Biochemist: I'm looking at an antibody Fv against an allene oxide cyclase barrel-like domain-containing protein from Streptomyces. Residues are numbered sequentially along each chain as shown.

Target sequence: MSGSLPASDRVLTIRRAESMAYQDDRDELALHEATTGEQIALFDLEEIAVDPDYDEFDDAYVLDSGHVLVTGKLKPQGRTPGICHWLFKAATLQPLGRLRYPVPVSEDVTPLGDGAWLTRHGGQLHHWALG

Starting antibody, heavy and light variable domains: VH: EVQLQQSGAELVKPGASVKLSCTSSGFTDTDYYIQWVKQRPEEGLEWIGRIYFSRGVTKYDPKFQGKATITVDTSSNTAYLQLNSLTSEDTALYYCTRLNRDVGNFSTYWGQGTLVTVSA VL: DIQMTQSPASLSASVGETVTITCRASGNNSSILSWFQQKQGKSPQLLVYSIDTLADGVPSRFSGSGSGTQYSLKINSLQPEDFGTYYCQHSYSGLSTFGGGTKLEIK

How does the starting design sit on the target?

Structural biologist: No assay stands behind any of this: the structures, and every effect on binding, are a model's predictions. In the modelled complex, both chains contact the target. In the third heavy-chain CDR (CDRs are the binding loops), heavy Arg101 and Val103 pair backbone to backbone with target Arg98, and Val103 also nestles against target Leu87, Gly97 and Leu99. Acids meet bases around them: heavy Asp31 with target Arg98, heavy Asp102 with target Arg100, and light Asp52 with target Lys89. Light Ile32 covers target Phe43, Glu47 and Pro95. This is our first reference.

Biochemist: Start with light threonine 53 to asparagine, in the second light CDR. The threonine hydrogen-bonds to target Lys89. Would that swap be considered an affinity-maturing change?

Structural biologist: Yes, it is predicted to mature affinity, so asparagine 53 joins the reference. The local contacts don't explain why: Asn53 only grazes target Lys89 and Leu96. Elsewhere, light Ser30 now rests against target Leu42, and the backbone of light Gly94 hydrogen-bonds to target Glu47. Those gains may contribute, but that is an inference.

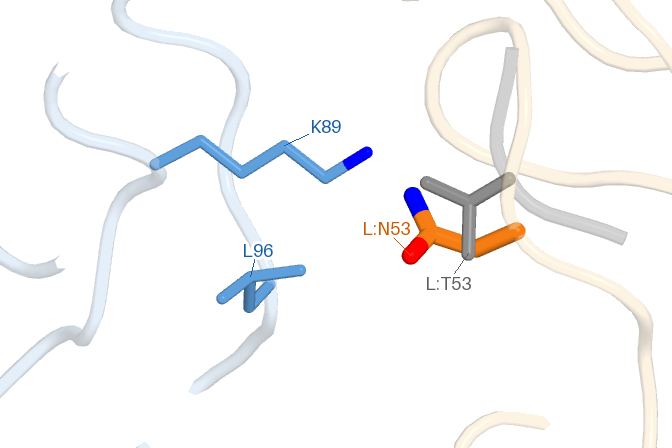
Light threonine 53 (gray) swapped to asparagine (orange), with target Lys89 and Leu96 in blue. Here and below, any dashes link polar atoms that lie close in one sampled model; the text counts only contacts that most of the models share.

Biochemist: Next, light glycine 94 to methionine, in the third light CDR. The glycine's backbone hydrogen-bonds to target Glu47. Should I expect the swap to boost binding?

Structural biologist: No, expect a decline, according to the model. The reference keeps glycine. Met94 lies against target Pro52, but the bond to Glu47 is gone. Heavy Tyr52 and Arg55 gain contact with target Asp51, while Arg55 loses its hydrogen bond to the backbone of target Lys75. Size is the likely problem: glycine has no side chain, and methionine puts a long one into the interface.

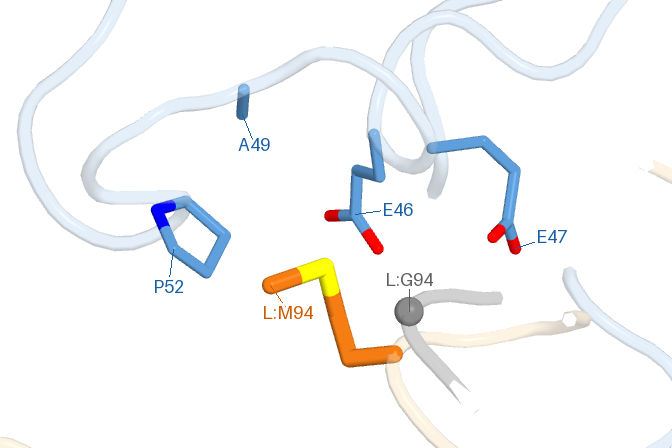
Light glycine 94 swapped to methionine, with target Glu46, Glu47, Ala49 and Pro52.

Biochemist: Now heavy valine 103 to tryptophan, in the middle of the third heavy CDR. The valine touches target Leu87, Gly97 and Leu99, and its backbone pairs with that of target Arg98. Does the swap help or hurt?

Structural biologist: It hurts, by prediction, and valine stays. The whole binding pose shifts. Trp103 now covers target Pro95, Leu96 and Gly97, and its backbone pairing is lost. Neighbouring heavy Arg101 also loses its backbone pairing with Arg98 and its contact with target Trp86. A new salt bridge from heavy Arg50 to target Glu46 doesn't make up for this. Tryptophan is probably too large for a spot that valine fills.

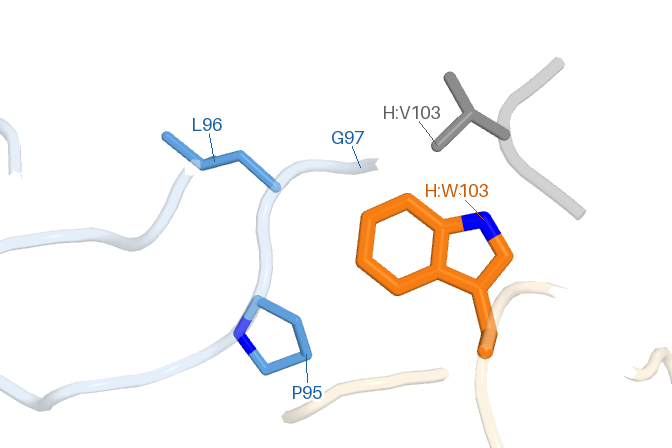
Heavy valine 103 swapped to tryptophan, the old binder laid onto the new pose, with target Pro95, Leu96 and Gly97.

Biochemist: Back to the second light CDR: light serine 50 to threonine. The serine's side chain hydrogen-bonds to the backbone of target Pro95. Comment on whether the swap favours or disfavours binding to the target.

Structural biologist: It does neither in the prediction, so the reference keeps serine. Thr50 makes a different bond, from its backbone to target Gln94, and heavy Arg101 loses its hydrogen bond to the backbone of target Glu47. The likely reason for so little effect is similarity: threonine is still small and still carries a hydroxyl.

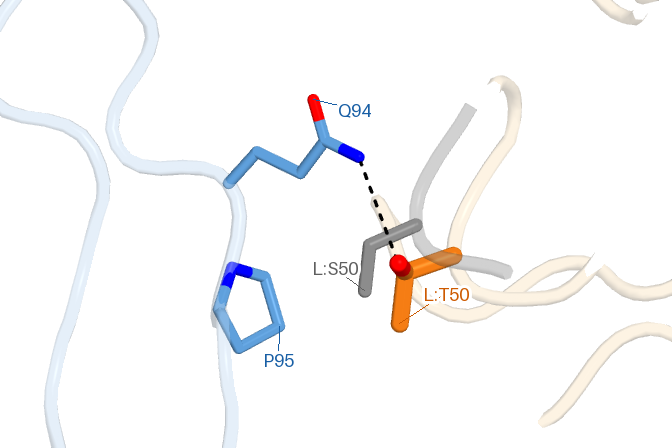
Light serine 50 swapped to threonine, with target Gln94 and Pro95.

Biochemist: Then heavy arginine 55 to tyrosine, in the second heavy CDR. The arginine lies along target Val50 and Gln77 and hydrogen-bonds to the backbone of target Lys75. Would this be considered an affinity-maturing change?

Structural biologist: Yes, the model expects it to mature affinity, and tyrosine 55 is carried forward with asparagine 53. Tyr55 settles against target Leu74 and Pro76. Nearby, heavy Val57 reaches Pro76 and heavy Lys59 reaches target Pro52. The light chain pays something: Ser30 leaves Leu42, and Gly94 loses its bond to Glu47. A plausible reason is that a ring with a polar end suits this leucine and proline better than a charged, flexible chain does.

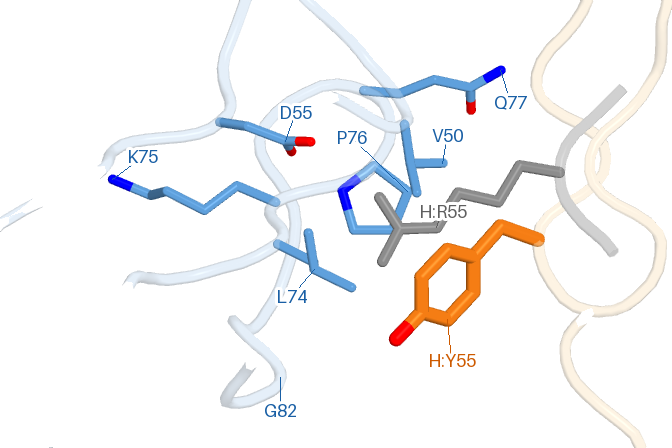
Heavy arginine 55 swapped to tyrosine, with target Val50, Asp55, Leu74, Lys75, Pro76, Gln77 and Gly82.

Biochemist: In the first light CDR, light serine 31 to aspartate. The serine makes only slight contact with target Gln94. Should I expect a boost in binding?

Structural biologist: No, expect a predicted decline; serine 31 stays. The aspartate does gain a backbone hydrogen bond to Gln94, and light Ser93 gains one to target Asp44. Across the interface, heavy Val57 loses Pro76 and heavy Lys59 loses Pro52. The new negative charge may be the cost, since it finds no positively charged partner in the model.

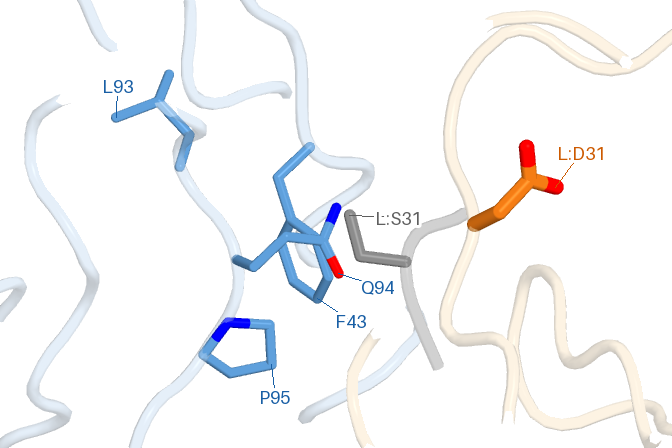
Light serine 31 swapped to aspartate, with target Phe43, Leu93, Gln94 and Pro95.

Biochemist: Heavy tyrosine 52 to tryptophan, in the second heavy CDR. In the current reference the tyrosine rests on target Val50 and hydrogen-bonds to target Arg98. Does the swap help or hurt?

Structural biologist: Neither, as far as the model can tell, so tyrosine remains. Trp52 still covers Val50 but drops the bond to Arg98. Heavy Val57 loses target Asp51 and Pro76, heavy Lys59 loses Pro52, and light Ser31 gains a backbone bond to Gln94. Keeping a broad aromatic surface on Val50 may offset the lost hydrogen bond.

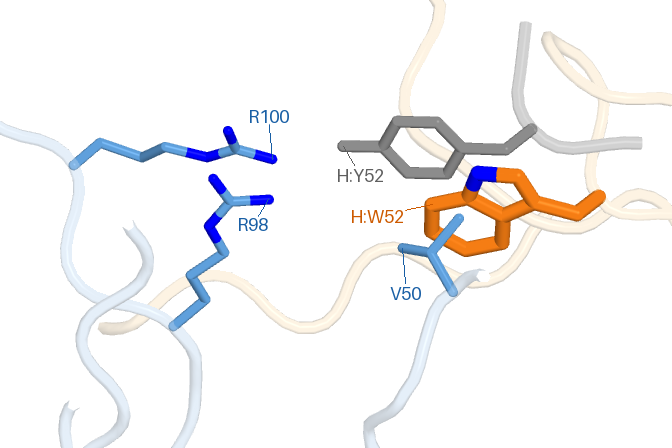
Heavy tyrosine 52 swapped to tryptophan, with target Val50, Arg98 and Arg100.

Biochemist: Light position 50 again, this time serine to glutamate. The serine still hydrogen-bonds to the backbone of Pro95. Comment on whether this favours or disfavours binding.

Structural biologist: It disfavours binding in the prediction, and serine stays. Glu50 lies against Pro95, and its backbone bonds to Gln94. Light Asn53 loses a hydrogen bond to Lys89, and heavy Val57 loses Pro76. Threonine also gave up serine's bond to Pro95 at no clear cost, so that loss alone is a poor explanation. Glutamate's extra length and unpaired charge are likelier causes.

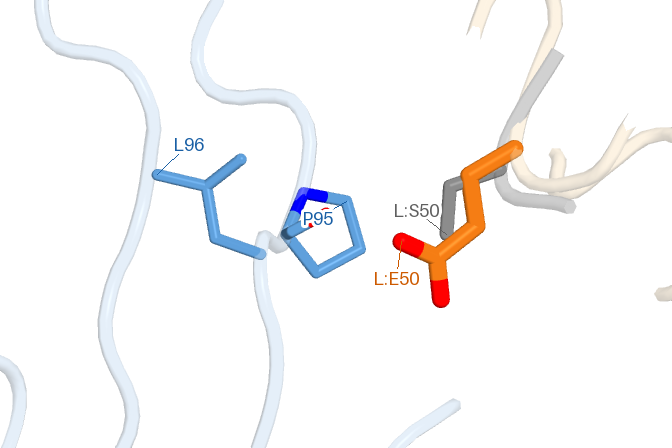
Light serine 50 swapped to glutamate, with target Pro95 and Leu96.

Biochemist: Heavy phenylalanine 106 to tryptophan, late in the third heavy CDR. The phenylalanine just reaches target Leu96. Would that be considered an affinity-maturing change?

Structural biologist: Yes, it is predicted to mature affinity, and tryptophan 106 enters the reference. It covers target Pro95, Leu96 and Gly97. Some contacts go: heavy Val57 with Pro76, heavy Lys59 with Pro52, and light Ser93's hydrogen bond to target Glu46. The larger aromatic side chain probably helps by covering more of this nonpolar stretch.

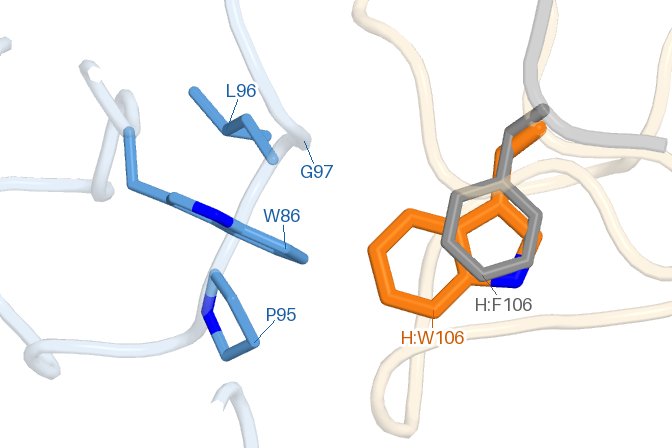
Heavy phenylalanine 106 swapped to tryptophan, with target Trp86, Pro95, Leu96 and Gly97.

Biochemist: Light asparagine 53 to glutamate. The asparagine only brushes Lys89 and Leu96. Should I expect this swap to boost binding?

Structural biologist: No, expect no real change by the model's estimate; asparagine stays. Glu53 does form a salt bridge with Lys89 and lies against Leu96. Light Asp52 already pairs with that lysine, so a second acid may add little.

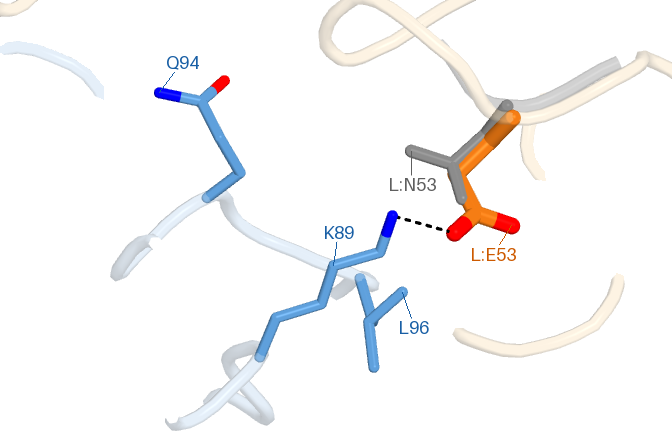
Light asparagine 53 swapped to glutamate, with target Lys89, Gln94 and Leu96.

Biochemist: Heavy arginine 50 to valine, at the start of the second heavy CDR. The arginine has only marginal contact with target Ala49 and Val50. Does the swap help or hurt?

Structural biologist: Neither, in the prediction, and arginine stays. Val50 of the heavy chain has no lasting contact with the target. Heavy Asp31 loses a backbone bond to Arg100 and heavy Tyr33 loses its bond to the backbone of Ala49, while heavy Lys59 regains Pro52 and light Ser93 touches target Tyr22. The arginine was probably contributing little to begin with.

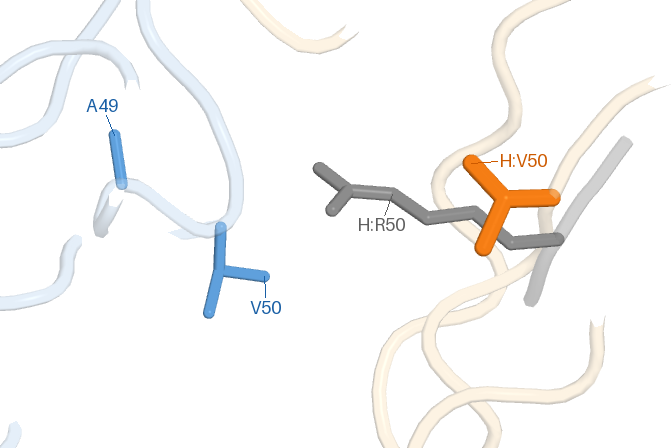
Heavy arginine 50 swapped to valine, with target Ala49 and Val50.

Biochemist: Heavy valine 57 to proline, in the same CDR. The valine sits against target Val50 and Asp51. Does this favour or disfavour binding?

Structural biologist: It does neither by prediction, so valine is kept. Pro57 touches the same two residues, and heavy Lys59 again meets Pro52. One compact nonpolar side chain seems to do the other's job.

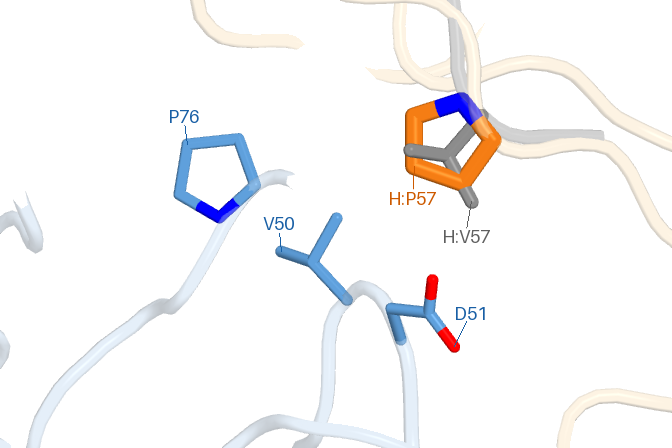
Heavy valine 57 swapped to proline, with target Val50, Asp51 and Pro76.

Biochemist: Light serine 91 to tryptophan, in the third light CDR. The serine is at the fringe of target Glu47. Would this be considered an affinity-maturing change?

Structural biologist: No, predicted affinity stays flat, and serine remains. Despite its size, Trp91 has no more than fringe contact with Glu47 either. Small gains appear elsewhere, such as heavy Asp31 against Arg100 and heavy Tyr55 against Leu74. The added bulk probably finds little target surface to cover.

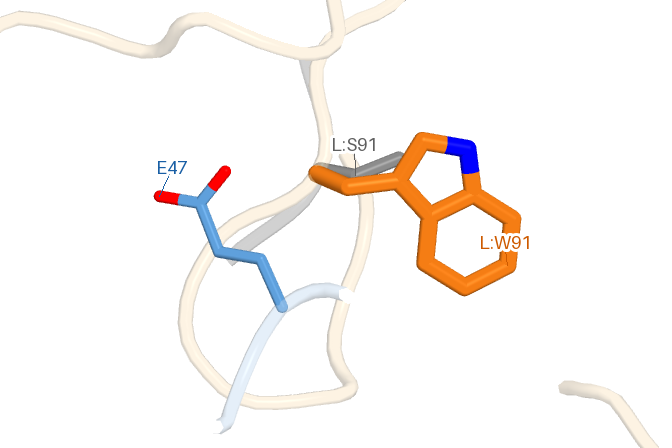
Light serine 91 swapped to tryptophan, with target Glu47.

Biochemist: Finally, heavy tyrosine 55 to phenylalanine. The tyrosine rests against Val50 and Pro76. Should I expect a boost?

Structural biologist: No, expect a decline, the model says; tyrosine stays. Phe55 keeps both contacts and adds Leu74, though heavy Trp106 loses Pro95. The ring remains, so the missing hydroxyl is the likely cause, but the model shows no hydrogen bond from it that would settle the matter.

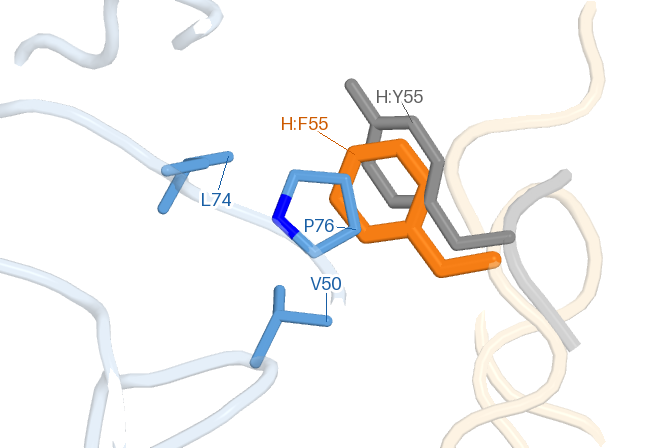
Heavy tyrosine 55 swapped to phenylalanine, with target Val50, Leu74 and Pro76.

Biochemist: So which design comes out on top?

Structural biologist: The reference with three swaps: light threonine 53 to asparagine, heavy arginine 55 to tyrosine and heavy phenylalanine 106 to tryptophan. It is predicted to bind far better than the starting design, and the model is confident of its pose.

Final design, heavy and light variable domains: VH: EVQLQQSGAELVKPGASVKLSCTSSGFTDTDYYIQWVKQRPEEGLEWIGRIYFSYGVTKYDPKFQGKATITVDTSSNTAYLQLNSLTSEDTALYYCTRLNRDVGNWSTYWGQGTLVTVSA VL: DIQMTQSPASLSASVGETVTITCRASGNNSSILSWFQQKQGKSPQLLVYSIDNLADGVPSRFSGSGSGTQYSLKINSLQPEDFGTYYCQHSYSGLSTFGGGTKLEIK

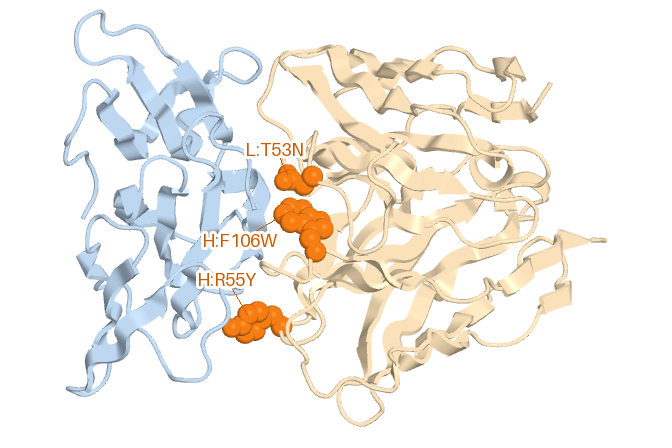
The whole final complex, target pale blue and binder pale orange, with the side chains that differ from the start as orange spheres.

Biochemist: What does this target want from a binder?

Structural biologist: The predictions favour a nonpolar and aromatic core ringed by charge pairs. At heavy 106, a large aromatic should cover Pro95, Leu96 and Gly97. At heavy 103, a compact valine is favoured over tryptophan. Heavy 55 favours tyrosine over both arginine and phenylalanine, so it seems to want a ring and a hydroxyl together. Heavy 52 accepts either tyrosine or tryptophan against Val50.

On the light chain, position 50 favours a small hydroxyl residue over glutamate, 94 favours glycine over methionine, and 31 favours serine over aspartate. Asparagine is favoured over threonine at 53, for reasons the contacts leave open, and glutamate there does about as well.

The acids at heavy 31, heavy 102 and light 52 face Arg100, Arg100 and Lys89 in the final model. They look worth keeping, though no swap tested them. Avoid adding acids where no base is free to meet them, or bulk where the fit is already close. Heavy 50, heavy 57 and light 91 tolerated the one swap tried at each, so they look like poor places to seek large gains.